# Design review: a nanobody against a Paenibacillus CDI immunity protein

The target is a contact-dependent growth inhibition (CDI) immunity protein from Paenibacillus, possibly one domain of it. Such proteins protect a bacterium from toxins delivered by neighboring cells. Every structure and binding effect below was computed, and none was measured in a laboratory.

Target sequence: MPLCELDNKDLRLLIGLQMGLDFLLPLALEKLIQNPFRSGDLYTGDFFCSVLKVEKEYWKEHKELKNELDEVIGTYEEVRKTIEEHISKYRKDRL

The binder is a nanobody, numbered sequentially along the chain rather than by an antibody scheme.

Starting design: QVQLVESGGGSVQAGGSLRLSCAASGSISSFKLVGWFRQAPGKEREGVAALLIDTEIGYYANSVKGRFTVSLDNAKNTVYLQMNSLKPEDTALYYCAARDRDGEPGEDEDGLDYWGQGTQVTVSA

In the starting model, the nanobody sat on a helical face of the target with a loop beside it. In CDR1, K32 formed a salt bridge with target D10. In and beside CDR2, Y59 lay against a greasy patch that included target L14, M19 and L24, while A50 touched M19 and L52 touched D10. The framework helped too: F37 met L17 and M19, Y60 made a backbone-to-backbone hydrogen bond with G20, and K65 paired with D22. In CDR3, R99 rested on L13, and E109 reached L42, Y43 and K53. This design was the first incumbent, and each variant below was compared with the incumbent of its moment.

## 1. I53V

I53 is in CDR2. It had no lasting contact with the target, so this substitution trimmed a greasy side chain that sat off the interface.

Predicted binding was improved, and V53 was carried forward. The new valine made no lasting target contact either, so the contacts do not explain the gain.

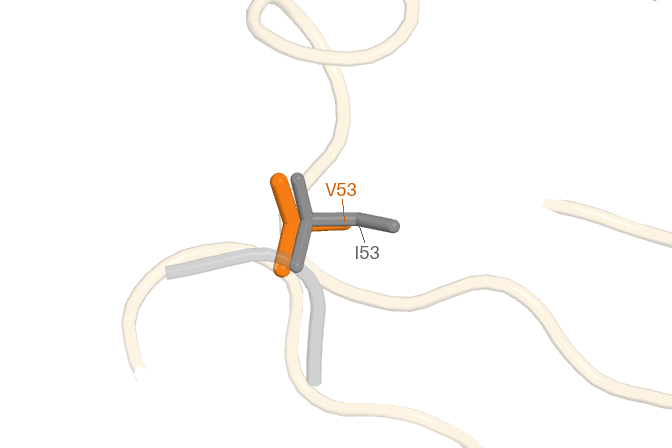
Close-up of I53V, with the old side chain in gray and the new one in orange; no target residue, which would be blue, is close enough to be drawn. Throughout, dashed lines are the polar contacts of just the one model drawn; the description keeps to bonds found in a majority of the models.

## 2. R99H/E109L

Both substitutions were in CDR3. R99 rested on target L13 but put its positive charge close to that of R12. E109 was busier: it touched L42 and Y43, hydrogen-bonded to Y43, formed a salt bridge with K53, and made a backbone hydrogen bond to R12.

The pair brought a predicted gain and became the incumbent. H99 now lay against K9 and hydrogen-bonded to it, while L109 only grazed L17. Elsewhere, K32 gained contact with K9, L33 with L14 and P105 with D41; Y59 lost L6 and D110 lost G16. Replacing arginine with the mostly neutral histidine probably eased repulsion near R12, but this variant could not divide the credit between the two changes.

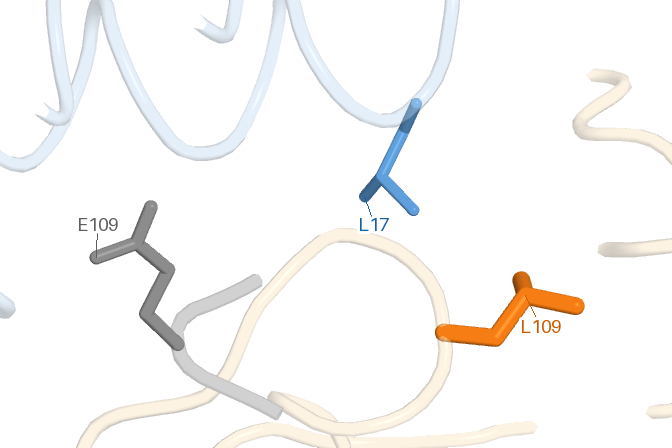
Close-up of E109L, with the old binder laid onto the new pose and target residue L17 drawn.

## 3. H99Y/L112Q

This variant replaced H99, which touched and hydrogen-bonded to target K9, with a larger aromatic residue. It also replaced L112, a CDR3 leucine in slight contact with L17, with polar glutamine.

A large predicted loss followed, and the incumbent stayed. Y99 moved onto L17, and Q112 had no lasting contact. K32 gained a salt bridge with D7, but F37 lost M19, P105 lost D41 and E107 lost L42. A polar side chain at 112 may suit the greasy surroundings of L17 poorly, though the two substitutions cannot be separated.

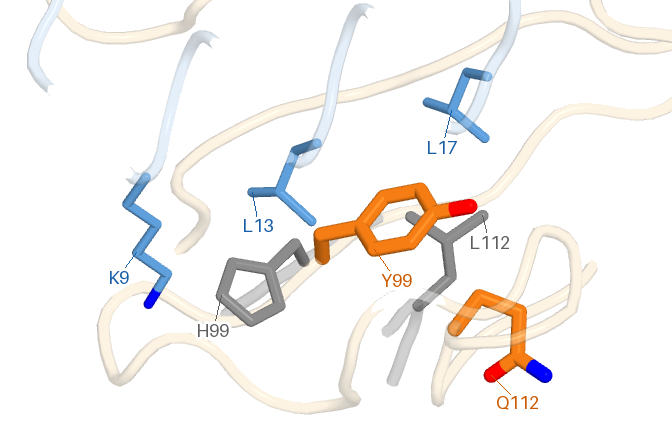
Close-up of H99Y and L112Q, with target residues K9, L13 and L17 drawn.

## 4. D108E

D108, in CDR3, touched target G16 and formed a salt bridge with K53. Glutamate kept the negative charge on a slightly longer side chain.

Predicted binding was essentially unchanged, so the incumbent was kept. E108 still paired with K53 but no longer touched G16. Keeping the charge opposite K53 probably made up for the lost contact.

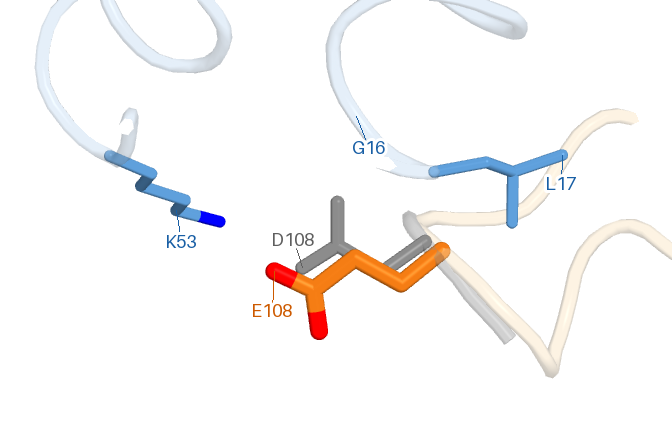
Close-up of D108E, with target residues G16, L17 and K53 drawn.

## 5. A50D/L109R

A50 is a small CDR2 residue that lay against target M19. L109, in CDR3, had only a slight contact with L17. This variant gave both positions charged side chains, negative at 50 and positive at 109.

The combination was expected to hurt binding badly, and it was not carried forward. D50 still touched M19, while R109 had no lasting contact. F37 lost M19, G106 lost its backbone hydrogen bond to R12, and E107 lost L42. Charge placed beside greasy target residues is a plausible cause, but the variant does not show which substitution did more harm.

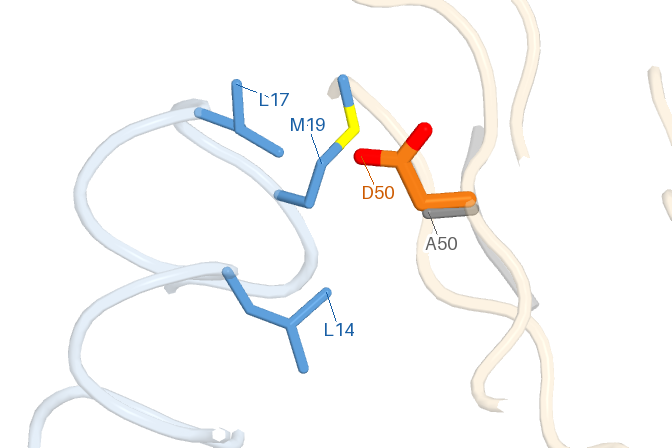
Close-up of A50D, with target residues L14, L17 and M19 drawn.

## 6. L109Y

Here L109 changed alone, from a leucine that grazed target L17 to a larger, aromatic tyrosine.

The prediction showed no real change, and the incumbent stayed in place. Y109 made fuller contact with L17, yet this brought no predicted benefit. The contacts do not say why, although position 109 evidently had room for a ring.

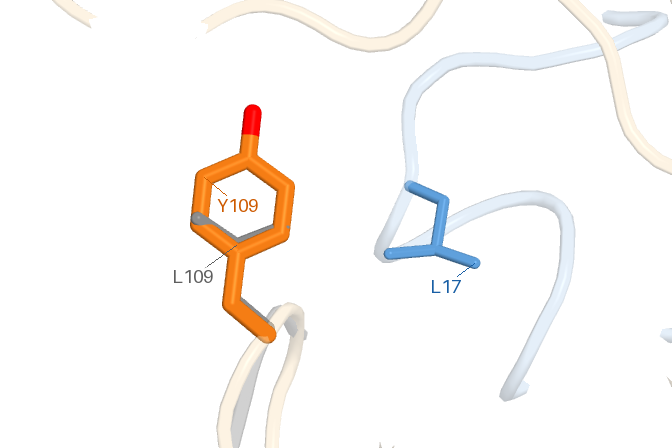
Close-up of L109Y, with target residue L17 drawn.

## 7. H99R

This variant restored the starting arginine at position 99 and left L109 in place. The histidine it replaced lay against target K9 and hydrogen-bonded to it.

Predicted binding was greatly reduced, so H99 remained. R99 returned to L13 and again sat near the like charge of R12. K32 lost K9, G106 lost its backbone hydrogen bond to R12, and E107 lost L42. Charge repulsion is the likely reason. With only one residue changed, this variant also showed that H99 mattered to the incumbent's predicted standing.

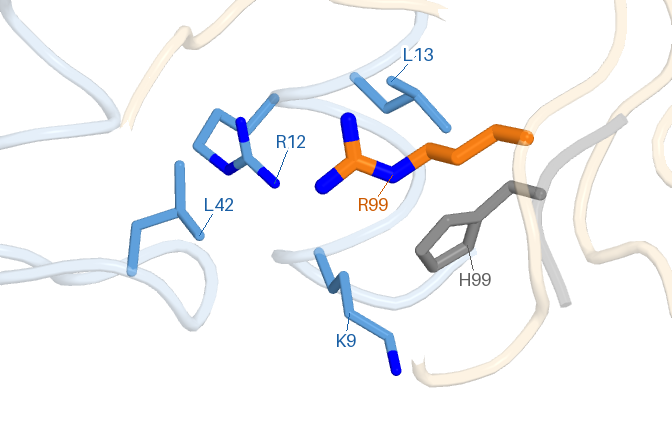
Close-up of H99R, with target residues K9, R12, L13 and L42 drawn.

## 8. L52F/H99R

The arginine at 99 was tried again, this time with a CDR2 change. L52 touched target D10 and L14, and phenylalanine offered a broader greasy surface there. H99 still had its contact and hydrogen bond with K9.

Predicted binding was about level with the incumbent, which was retained. F52 kept D10 and L14 and added L6, a residue that Y59 also touched again. R99 now only brushed L13. K32 lost its packing on K9 and sat near it with like charge, and L33 lost L14. Since H99R alone had looked far worse, the added aromatic surface of F52 may have offset much of the arginine's cost.

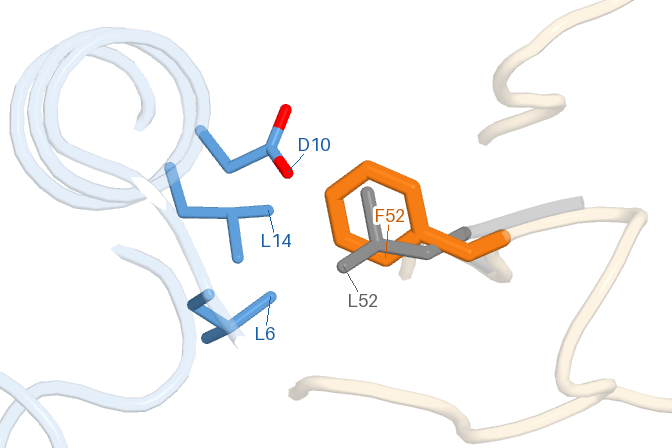
Close-up of L52F, with target residues L6, D10 and L14 drawn.

## 9. Y59L/E107T

Y59, at the end of CDR2, covered target L14, M19, G20, F23 and L24. E107, in CDR3, touched L42 and Y43, hydrogen-bonded to Y43 and paired with K53. The substitutions removed an aromatic ring from the first position and a negative charge from the second.

A large loss was predicted, and neither change was kept. L59 held only L14 and G20, and T107 held only L42. K32 gained D10 packing and a salt bridge with D7, and I57 gained L3, but K32 lost K9 and L52 lost both D10 and L14. The smaller side chain at 59 and the missing charge at 107 could each have contributed; the variant does not apportion the damage.

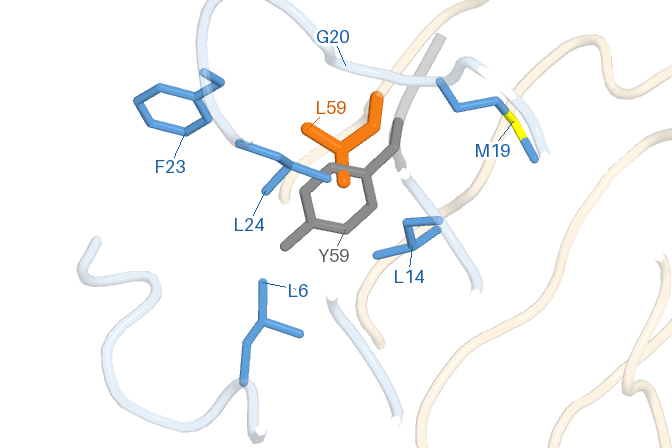
Close-up of Y59L, with target residues L6, L14, M19, G20, F23 and L24 drawn.

## 10. Y59K

Position 59 was then changed by itself. The same tyrosine, lying across target L14, M19, G20, F23 and L24, gave way to a flexible, positively charged lysine.

This substitution was expected to hurt binding severely, and Y59 was retained. The model gave no trustworthy placement for K59, so its new contacts cannot be read. A charged side chain is probably a poor replacement for an aromatic one against so greasy a patch.

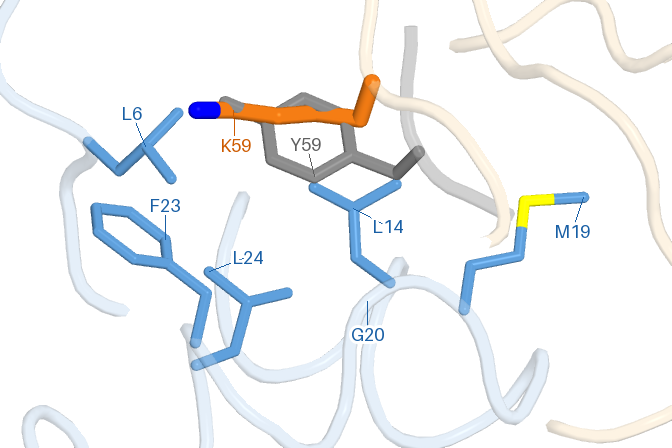
Close-up of Y59K, with target residues L6, L14, M19, G20, F23 and L24 drawn.

## 11. K32Y

K32, in CDR1, lay against target K9 and formed a salt bridge with D10. Tyrosine gave up the positive charge for an aromatic ring that could still hydrogen-bond.

Predicted binding was improved, and Y32 joined the incumbent. It kept contact with K9, added L13, and hydrogen-bonded to D10 in place of the salt bridge. H99 lost its hydrogen bond to K9. Tyrosine probably suited this mixed surface because it could meet greasy L13 and still satisfy D10.

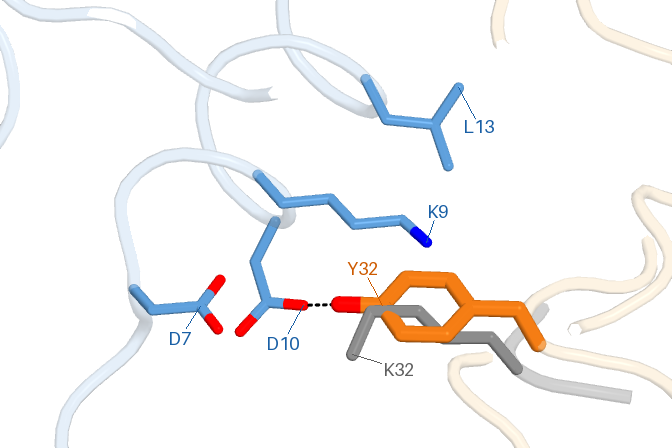
Close-up of K32Y, with target residues D7, K9, D10 and L13 drawn.

## 12. T55S

T55, in CDR2, touched target C4 at the edge of the interface. Serine kept the hydroxyl group but removed a methyl group.

The change made no clear predicted difference, so T55 stayed. S55 had no lasting contact with the target. The lost touch on C4 was probably too small to matter much.

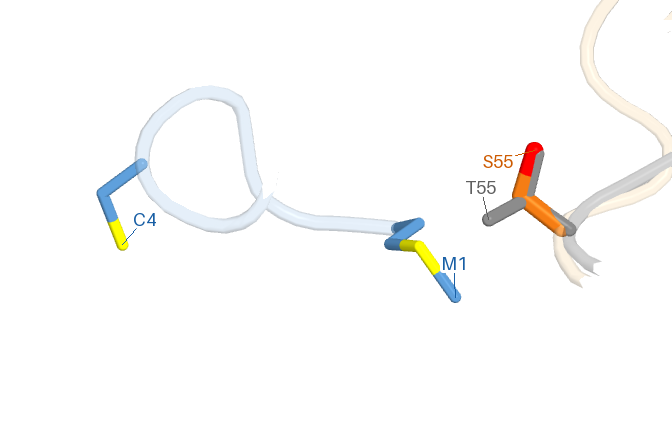
Close-up of T55S, with target residues M1 and C4 drawn.

## 13. A50Y/L52T

Two CDR2 neighbors changed together. The small A50 touched target M19, and L52 touched D10 and L14. The variant put a bulky ring at 50 and a smaller, more polar side chain at 52.

Predicted binding fell sharply, and the incumbent was unchanged. Y50 reached L14, L17 and M19, but T52 had no lasting contact. L33 lost L17, F37 lost M19 and P105 lost D41. The large ring may have crowded its neighbors; the loss of leucine at 52 is an equally open explanation.

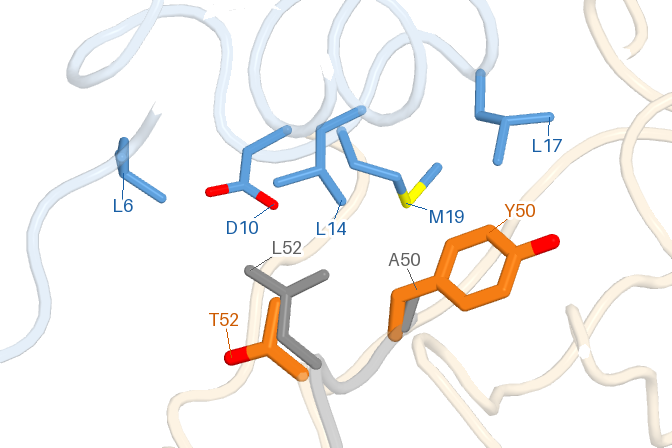
Close-up of A50Y and L52T, with target residues L6, D10, L14, L17 and M19 drawn.

## 14. L112Y

L112 had only a slight contact with target L17. This variant tested a larger, aromatic side chain there, with no other change.

The result was a plain predicted loss, and L112 was kept. Y112 lay more fully against L17, and Y32 gained a hydrogen bond to the backbone of D10. However, L33 lost L13 and L17, and F37 lost M19. The extra bulk at 112 probably disturbed neighbors that had been doing more useful work.

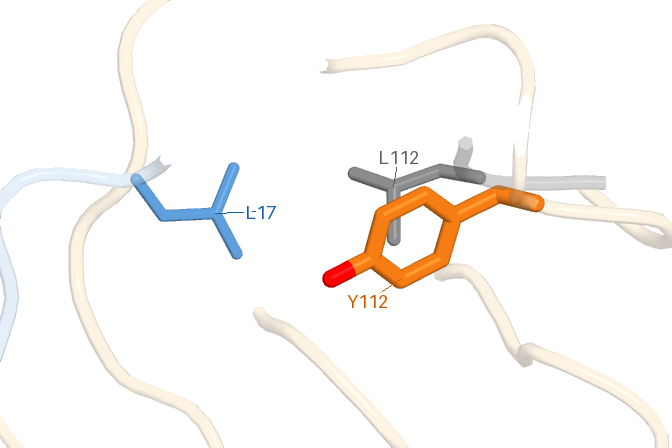
Close-up of L112Y, with target residue L17 drawn.

## 15. E107D/D108G

Two adjacent CDR3 acids changed. E107 touched target L42 and Y43, hydrogen-bonded to Y43 and paired with K53; D108 touched G16 and also paired with K53. The variant shortened the first side chain and removed the second.

Predicted binding was close to unchanged, and the incumbent was kept. D107 still paired with K53 but lost L42 and Y43, while G108 only skimmed G16 and L17. One remaining negative charge opposite K53 may have been enough.

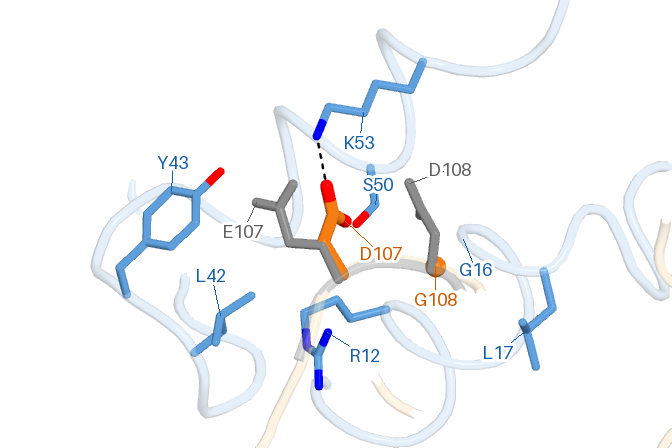
Close-up of E107D and D108G, with target residues R12, G16, L17, L42, Y43, S50 and K53 drawn.

## 16. E107D

The shorter acid at 107 was also tried alone, with D108 left in place. E107 had the same contacts with target L42, Y43 and K53 as before.

Again, the prediction barely moved, and E107 stayed. D107 kept L42 and the salt bridge with K53 but lost Y43; L33 lost L13. The retained charge is the simplest explanation for the tolerance.

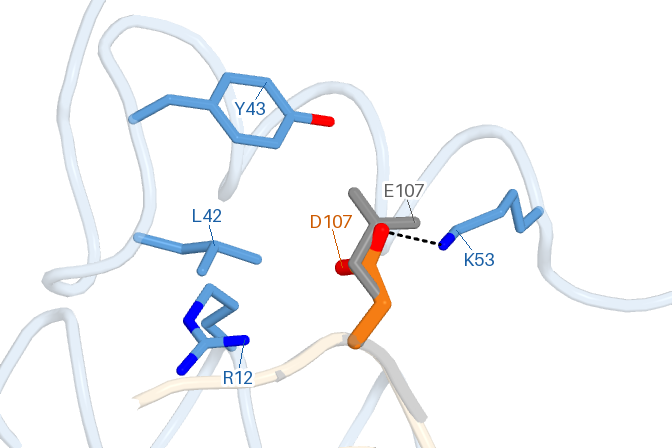
Close-up of E107D, with target residues R12, L42, Y43 and K53 drawn.

## 17. F31L/G111A

Neither F31, in CDR1, nor G111, in CDR3, had a lasting target contact. The variant replaced an aromatic side chain with a smaller greasy one and added a methyl group at the glycine.

Predicted binding was about the same, so neither substitution was adopted. L31 remained clear of the target, and A111 only grazed L13. Both positions probably lay too far from the main contacts for such modest changes to matter.

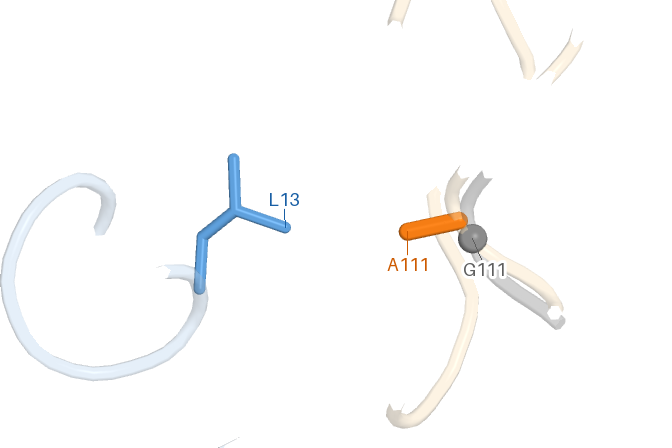
Close-up of G111A, with target residue L13 drawn.

## The overall best

The best design was the incumbent set by K32Y, which combined I53V, R99H, E109L and K32Y. Its predicted binding was far better than the starting design's, though the modelled interface earned only moderate confidence.

Final design: QVQLVESGGGSVQAGGSLRLSCAASGSISSFYLVGWFRQAPGKEREGVAALLVDTEIGYYANSVKGRFTVSLDNAKNTVYLQMNSLKPEDTALYYCAAHDRDGEPGEDLDGLDYWGQGTQVTVSA

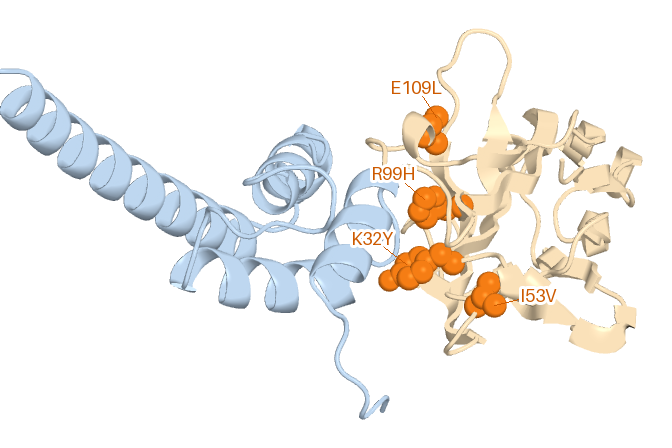
The whole final complex, with the target in pale blue, the binder in pale orange, and the side chains that differ from the start as orange spheres.

## What this target wants from a binder

The predictions favor a broad aromatic side chain at 59, against target L14, M19, G20, F23 and L24. Lysine there was costly by itself, and leucine failed alongside E107T. At 32, tyrosine was preferred to lysine, meeting K9 and L13 while still bonding to D10.

Near K9 and R12, added positive charge looks risky. Histidine at 99 was clearly favored over arginine when only that residue changed, although L52F seemed to soften the penalty. Opposite K53, the predictions favor keeping negative charge in CDR3: aspartate served as well as glutamate at 107, and 108 tolerated glutamate, or glycine when D107 was present.

Around L17 and M19, fit seems to matter more than added contact. Leucine is the safer choice at 112, where tyrosine alone reduced predicted binding. Position 109 accepted leucine or tyrosine. A small residue at 50 and a greasy one at 52 also look prudent, but the evidence against D50, Y50 and T52 comes only from paired changes. F37, Y60 and K65 contribute contacts in the final model, yet were never varied, so their importance remains open.